Design review of a minibinder for a GIY-YIG domain-containing protein

The target was a GIY-YIG domain-containing protein, or possibly one domain of it, from a Candidatus Rokubacteria bacterium.

Target sequence: MVPWANPTSYTFSRASVLLNAPERSGVYVLHSKTTWVYIGEGENIREQLLQHLDGPNACISVIPDLTFSYELIPSPRRAWRQDELVSGLRPICNPWGR

Starting binder sequence: GEELEEEDEYSARYLYYKKQKVSLKDLRELIREVFKKFKKENKKKKDSKKFKKKYKKFMDNFEENMEEQFKEQFSDDEIDELFEEFRDQ

Folding the sequences together gives this model.
Amino acid sequence: MVPWANPTSYTFSRASVLLNAPERSGVYVLHSKTTWVYIGEGENIREQLLQHLDGPNACISVIPDLTFSYELIPSPRRAWRQDELVSGLRPICNPWGR
Amino acid sequence: GEELEEEDEYSARYLYYKKQKVSLKDLRELIREVFKKFKKENKKKKDSKKFKKKYKKFMDNFEENMEEQFKEQFSDDEIDELFEEFRDQ
């Protein structure tokens, strides 16, 4: 299992997402202070994070003190990297089909 | 002292992402805040049967994921205990 590689994280707010999240391909994570909360992927990390701020996932919306991070991953490997991370970390708000 | 394992290279890489040991007390505080907010945002009397079903589904799903995320640190019974005070509400 390959752990999350990027130690830098940012407050999960609209201002911080606009400032710090790239408009590039990759995977992203939401953390609470104590848990891995959600892992997603997309062609535009910033757009994905803004969608979570604007359109609430019922689970994500009730978790306090969220931060985010990301890894730049090109299109062919994004889904694989997301699946690897979700399987290994079991974020509390990702759906799990087992 | 709860951060003393930073020197173990393999464990330090994993803990680097979390930066600290998570205790059952920390998880209980998270659970309390989450369920308080869930109840507040869903506390409408128009459909109390629907609320009870939604609450139970949310709680069960949340617990299952937490048990798996922390399975190497805590037993399922230890995690289950944290949710007991929020059942039957």

Every structure and binding effect described here was predicted, and none was measured.

Trial 1 made the swaps L30F and K37H in the binder's second helix, and the modelled interface was about as good as before. L30 had rested against the target's P64, whereas the larger phenylalanine reached target S32, T35, I63 and I92. H37 kept the lysine's contact with target V62 and added P64, but lost its hydrogen bond to the backbone of target S61. The gains and losses may have cancelled. The starting sequence remained the working design.

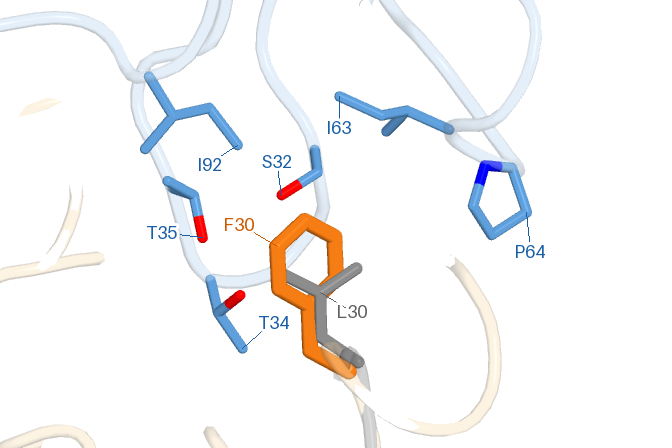
L30F near target S32, T35, I63, P64 and I92, with the old side chain in gray, the new one in orange and target residues in blue. Only one of the repeated predictions is pictured each time, with dashes for its possible hydrogen bonds; the description keeps to bonds found in a majority of the models.

Trial 2 combined E64A and Q69I, which was computed to be strongly unfavorable. The binder could no longer be placed reliably on the target. Both positions lay in its third helix, where E64 had only grazed target R90, while Q69 had lain against target T35 and W36 and hydrogen-bonded to the backbone of W36 and R90. An isoleucine side chain cannot make such bonds, so Q69I was the likelier cause.

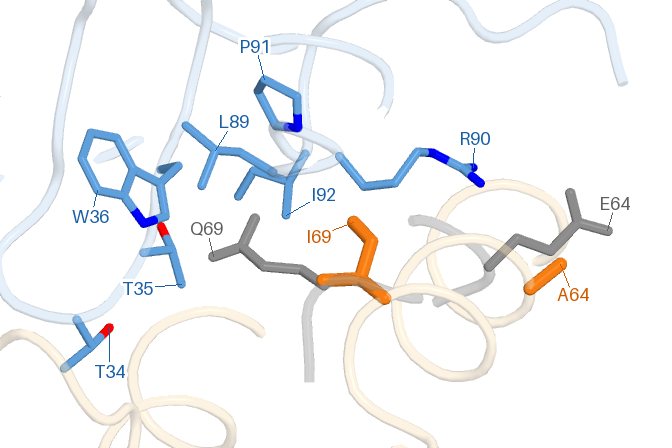
Q69I and E64A laid onto the earlier pose, near target T35, W36 and R90.

With K37V and N65I in trial 3, the modelled interface deteriorated sharply, leaving no dependable binding position. N65, in the third helix, had hydrogen-bonded to target R90 and to the backbone of target I92, and also leaned on I92. Both swaps replaced a hydrogen-bonding side chain with a branched hydrocarbon, which probably left polar groups on the target without partners.

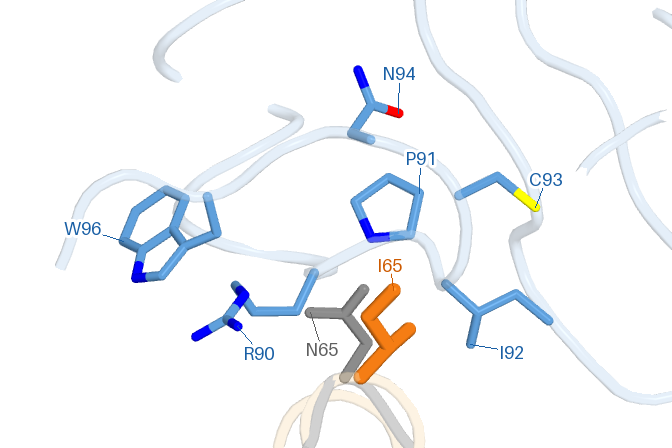
N65I laid onto the earlier pose, near target R90, P91 and I92.

Trial 4, Y16M with Q69K, was computed to be highly unfavorable, and the binder's placement became uncertain. Y16, in the first helix, had made no lasting contact with the target, which pointed to position 69. Lysine can donate hydrogen bonds, but unlike glutamine it cannot accept them, and it would bring a positive charge close to target R90.

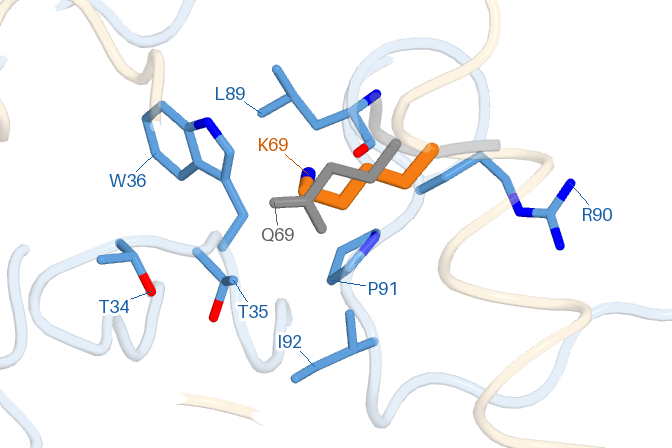
Q69K laid onto the earlier pose, near target T35, W36 and R90.

Trial 5 paired Y17M with Q69D, and the modelled interface deteriorated severely. No trustworthy complex emerged. Methionine removed the first-helix aromatic ring that had met target W36. Aspartate might seem a good neighbor for target R90, but it is shorter than glutamine and has no hydrogen to donate to a backbone carbonyl. Either swap could have contributed.

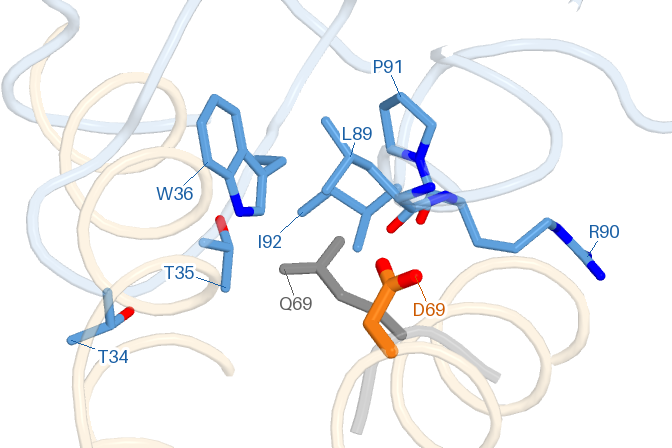
Q69D laid onto the earlier pose, near target T35, W36 and R90.

The swaps in trial 6, Y17L and N65F, were computed to be very unfavorable, again without a settled binding position. Leucine offered target W36 a smaller, nonaromatic partner, and phenylalanine put a bulky ring where a small amide had bonded to target R90 and I92. The hydrophobic surface of I92 had evidently not been enough to support this pair.

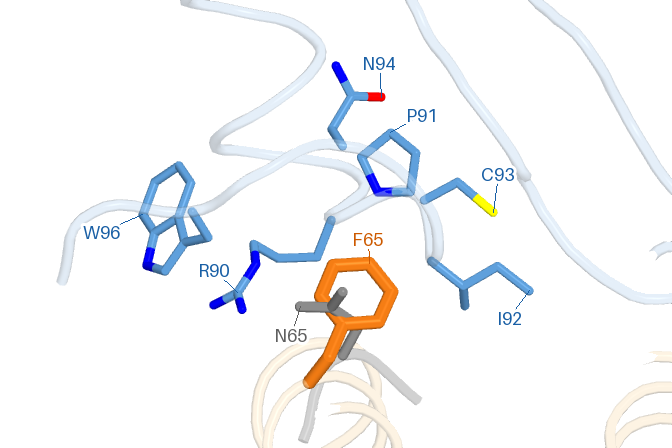
N65F laid onto the earlier pose, near target R90, I92 and N94.

In trial 7, K18L and V22Y made the modelled interface deteriorate. Position 18, in the first helix, had no stable target contact with either side chain. V22, in the following loop, had sat against target T34, and tyrosine did not keep that contact, perhaps because it was too large. The binder shifted, bringing its E33 against target P64 but separating its Y17 from target W36.

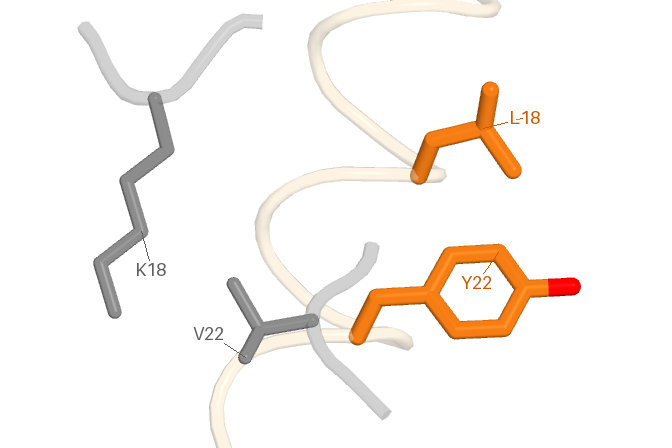
V22Y and K18L, with the old binder laid onto the new pose and no target residue close enough to be drawn.

Trial 8 introduced E5N and F38A and was computed to be unfavorable. Position 5, in the binder's opening loop, stayed clear of the target. Position 38, in the second helix, only brushed target V62 before and after, yet the binder's V34, one turn away, lost contact with target I63. The phenylalanine may have been supporting its neighbors more than binding the target itself.

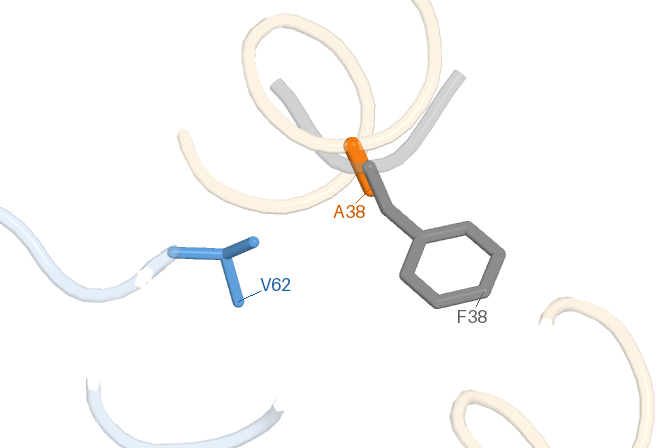
F38A beside target V62.

After K18H and Q69W in trial 9, the modelled interface deteriorated greatly. Position 18 still did not engage the target. W69 lay against target T35, W36 and L89 and hydrogen-bonded to the backbone of target T34, but the glutamine's bonds to W36 and R90 were gone. The binder also moved, pulling its Y17 from target W36, its L30 from P64 and its K37 from the S61 backbone. Accommodating the large ring seemed to have cost contacts across the site.

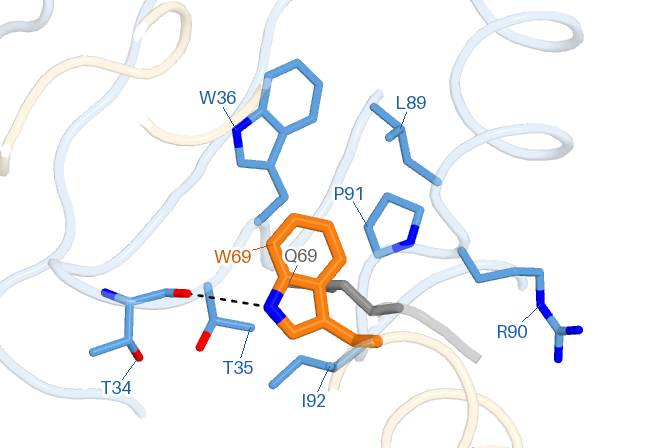
Q69W among target T34, T35, W36, L89 and R90.

Trial 10 made E3V and E9P in the opening loop, and the modelled interface improved. Neither position had a stable target contact before or after, so although the binder shifted, the contacts did not explain the gain. The swaps removed negative charge from a very acidic stretch, and proline restricts backbone motion, but these were only possible reasons. Both swaps entered the working design.

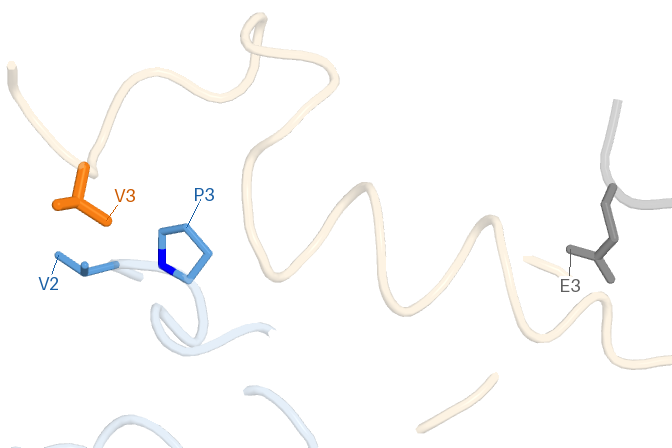
E3V near target V2 and P3, with the old binder laid onto the new pose.

Trial 11 tested V34I and F38A on this new background, and the pair was computed to be strongly unfavorable. I34 met target V62 and I63 as valine had, and A38 remained at the fringe of V62. However, the binder moved and its L30 left target P64. This second setback with F38A fitted a supporting role for the ring, though the extra bulk at position 34 could also have displaced the helix.

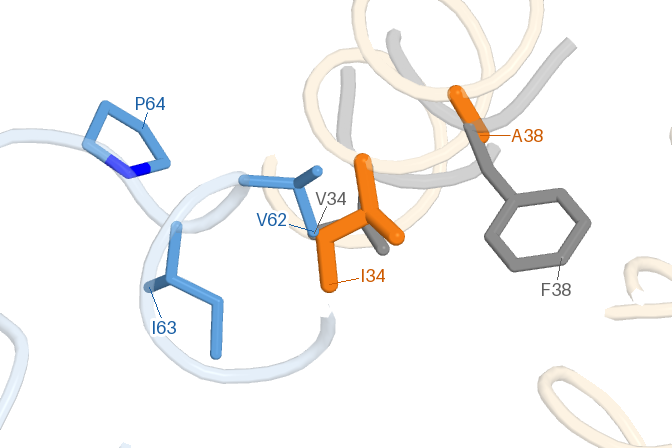
V34I and F38A near target V62, I63 and P64.

For K37F with N65Y, in trial 12, the modelled interface deteriorated drastically and the binder had no reliable placement. In the working design, N65 bonded to the backbone of target P91 as well as to R90 and I92. Tyrosine carries its polar group much farther out and probably could not reproduce that arrangement. Phenylalanine at 37 could not bond to target S61 at all.

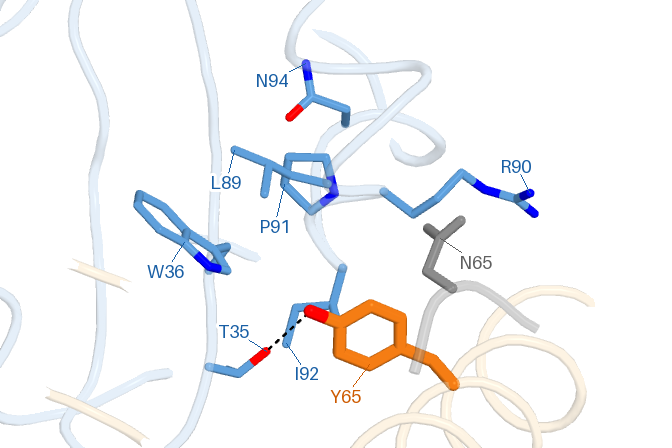
N65Y near target R90, P91, I92 and N94.

Trial 13 changed the third helix with F62V and E68S, which was computed to be roughly neutral. F62 had pressed against target I63 and I92, while valine only skimmed C59 and I92. Serine kept the glutamate's contact with target R90, suggesting that a negative charge was not essential there. The binder's L30 lost target P64, but its N61 gained hydrogen bonds to the backbone of target N94 and W96, and its N65 settled against P91. These gains may have offset the losses, and the working design was unchanged.

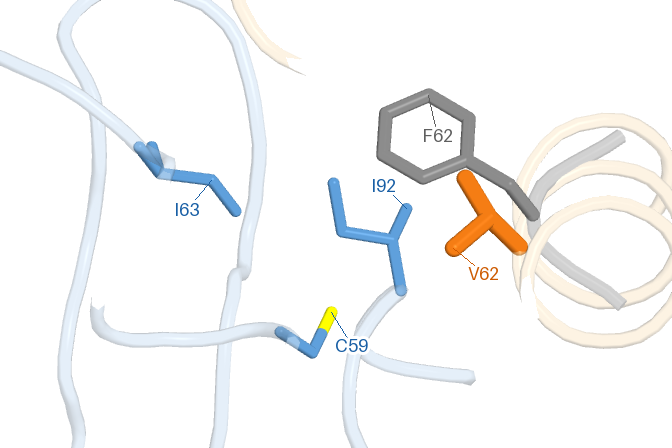
F62V near target C59, I63 and I92.

N65V and E68Q followed in trial 14, where the modelled interface deteriorated so far that no binding position was credible. Both residues had contacted target R90. Since position 68 had just tolerated losing its charge, suspicion fell on the valine, which is close to asparagine in size but has no side-chain group to bond with target R90, P91 or I92.

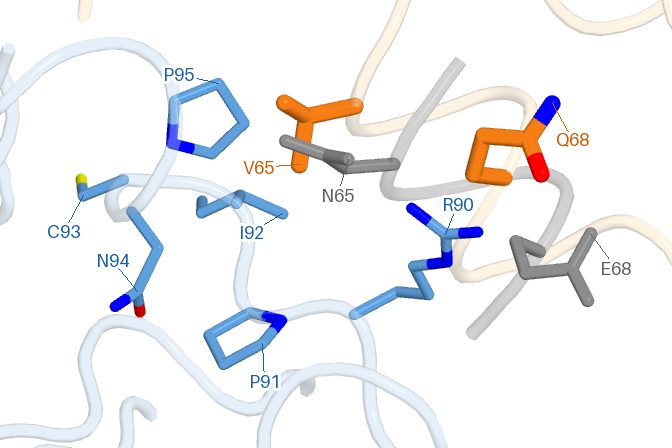
N65V and E68Q near target R90, P91 and I92.

Trial 15 brought in E33L and M66F, in the second and third helices respectively, and was computed to be unfavorable. Each swap firmed up a glancing contact, L33 with target P64 and F66 with target I92. At the same time, the binder's L30 lost target P64, its F62 lost I63 and its Q69 lost T35. The new hydrophobic side chains appeared to compete with established contacts instead of adding to them.

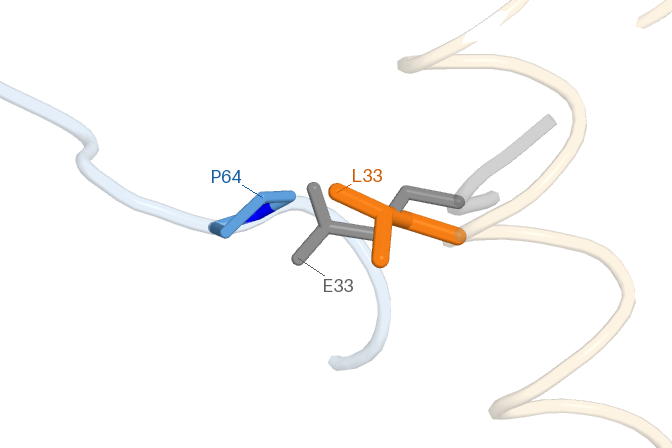
E33L beside target P64.

When trial 16 combined E64L and Q69M, the modelled interface deteriorated heavily and the binder's position could not be resolved. In the working design, E64 lay against target W96, and Q69 bonded to the backbone of target W36, L89 and R90. Methionine has a similar reach to glutamine but lacks the amide. As with the earlier replacements, loss of those backbone bonds was a plausible cause, although E64L may have added to it.

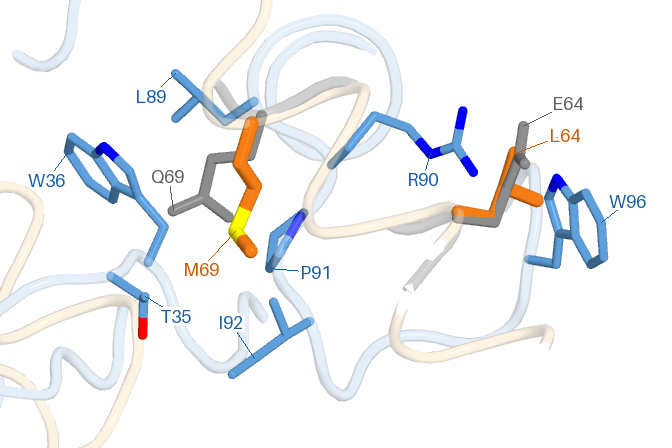
Q69M and E64L laid onto the earlier pose, near target W36, L89, R90 and W96.

Trial 17 made A12Q and V34T, and the result was computed to be favorable. A12, in the first helix, had lightly touched target W4, and glutamine made no lasting contact. Threonine, similar to valine in shape but more polar, kept target V62 and let go of I63. The binder shifted so that its N61 hydrogen-bonded to the backbone of target I92 and W96 and its N65 rested against P91. The benefit may have come from this reseating of the third helix, but neither swap could be credited alone. Both were carried into the working design.

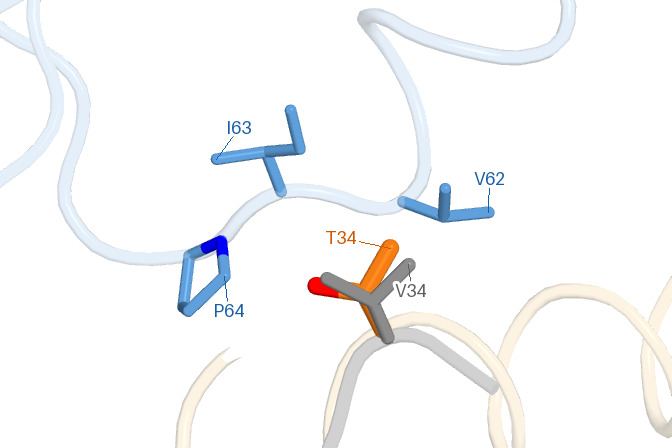
V34T near target V62, I63 and P64.

Trial 18, with L30V and F38L, was computed to be deeply unfavorable and gave no convincing complex. L30 had met target P64, and F38 by now sat firmly against target V62. Both replacements were hydrophobic but smaller, which suggested that the second helix needed enough bulk at one or both positions to reach the target or hold its place in the binder.

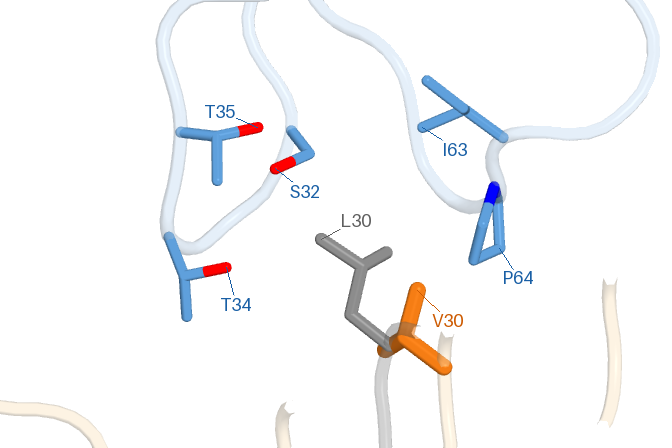
L30V laid onto the earlier pose, near target T35, I63 and P64.

In trial 19, L4V and K37R caused the modelled interface to deteriorate. Position 4, in the opening loop, made no stable target contact either way. Arginine kept the positive charge and lay against target V62 and P64, but lost the lysine's bond to the S61 backbone. As the binder shifted, its L30 gained target T35 and its T34 regained I63, while its N61 lost the bond to W96. The added packing apparently did not make up for the lost hydrogen bonds.

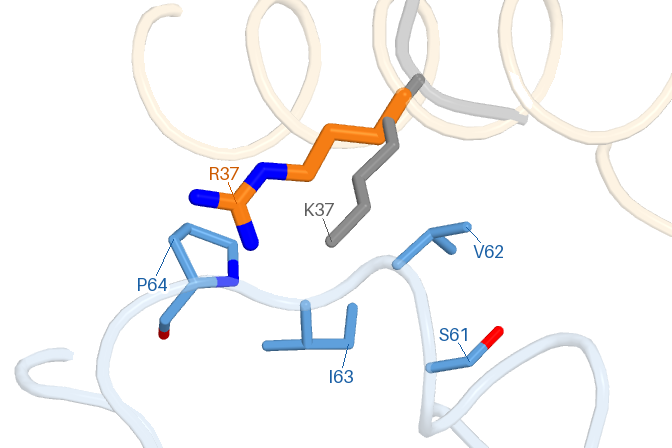
K37R near target S61, V62, I63 and P64.

The best design overall was the one from trial 17, carrying E3V, E9P, A12Q and V34T. Its interface was confidently predicted and was computed to be far more favorable than the starting one.

Final binder sequence: GEVLEEEDPYSQRYLYYKKQKVSLKDLRELIRETFKKFKKENKKKKDSKKFKKKYKKFMDNFEENMEEQFKEQFSDDEIDELFEEFRDQ

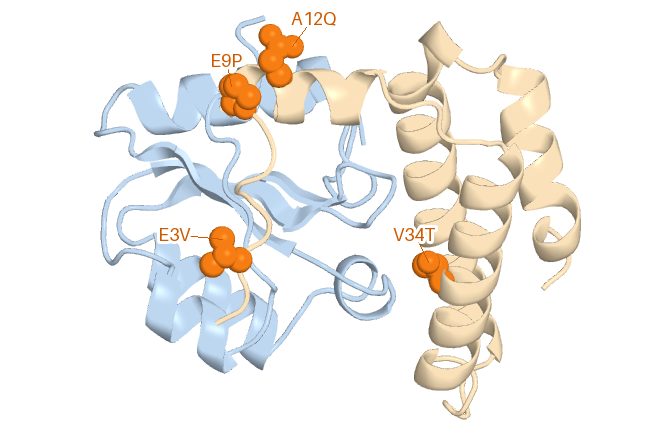
The final complex, with the target in pale blue, the binder in pale orange and the side chains that differ from the start as orange spheres.

Above all, the predictions favored amide side chains on the binder's third helix that could hydrogen-bond to the target's exposed backbone. In the final model, Q69 bonded to target W36, L89 and R90, N65 to R90, P91, I92 and N94, and N61 to I92, N94 and W96. Every trial that replaced Q69 or N65 was computed to be strongly unfavorable, though each included a second swap. N61 was never varied.

Around these bonds, the models favored well-sized, mostly nonpolar contacts. The binder's F38, F58 and small T34 covered target V62, its L30 met P64, its F62 and M66 met I92, and its F70 met T35. K37 supplied both a contact with target V62 and a bond to the S61 backbone, and only the histidine variant, paired with L30F, matched it. On the other flank, binder Y10, Y14 and V22 met target P7, W4 and T34 respectively, while Y17 lay against K33 and bonded to the T35 backbone. Positions 62 and 68 tolerated smaller side chains when changed together.

The predictions argued against exchanging the central amides for hydrophobic or charged groups, shrinking F38, and adding bulk that displaced neighboring contacts. They favored keeping that core intact while exploring the opening loop and subtle swaps nearby, and judging each swap by how the whole binder then sat on the target.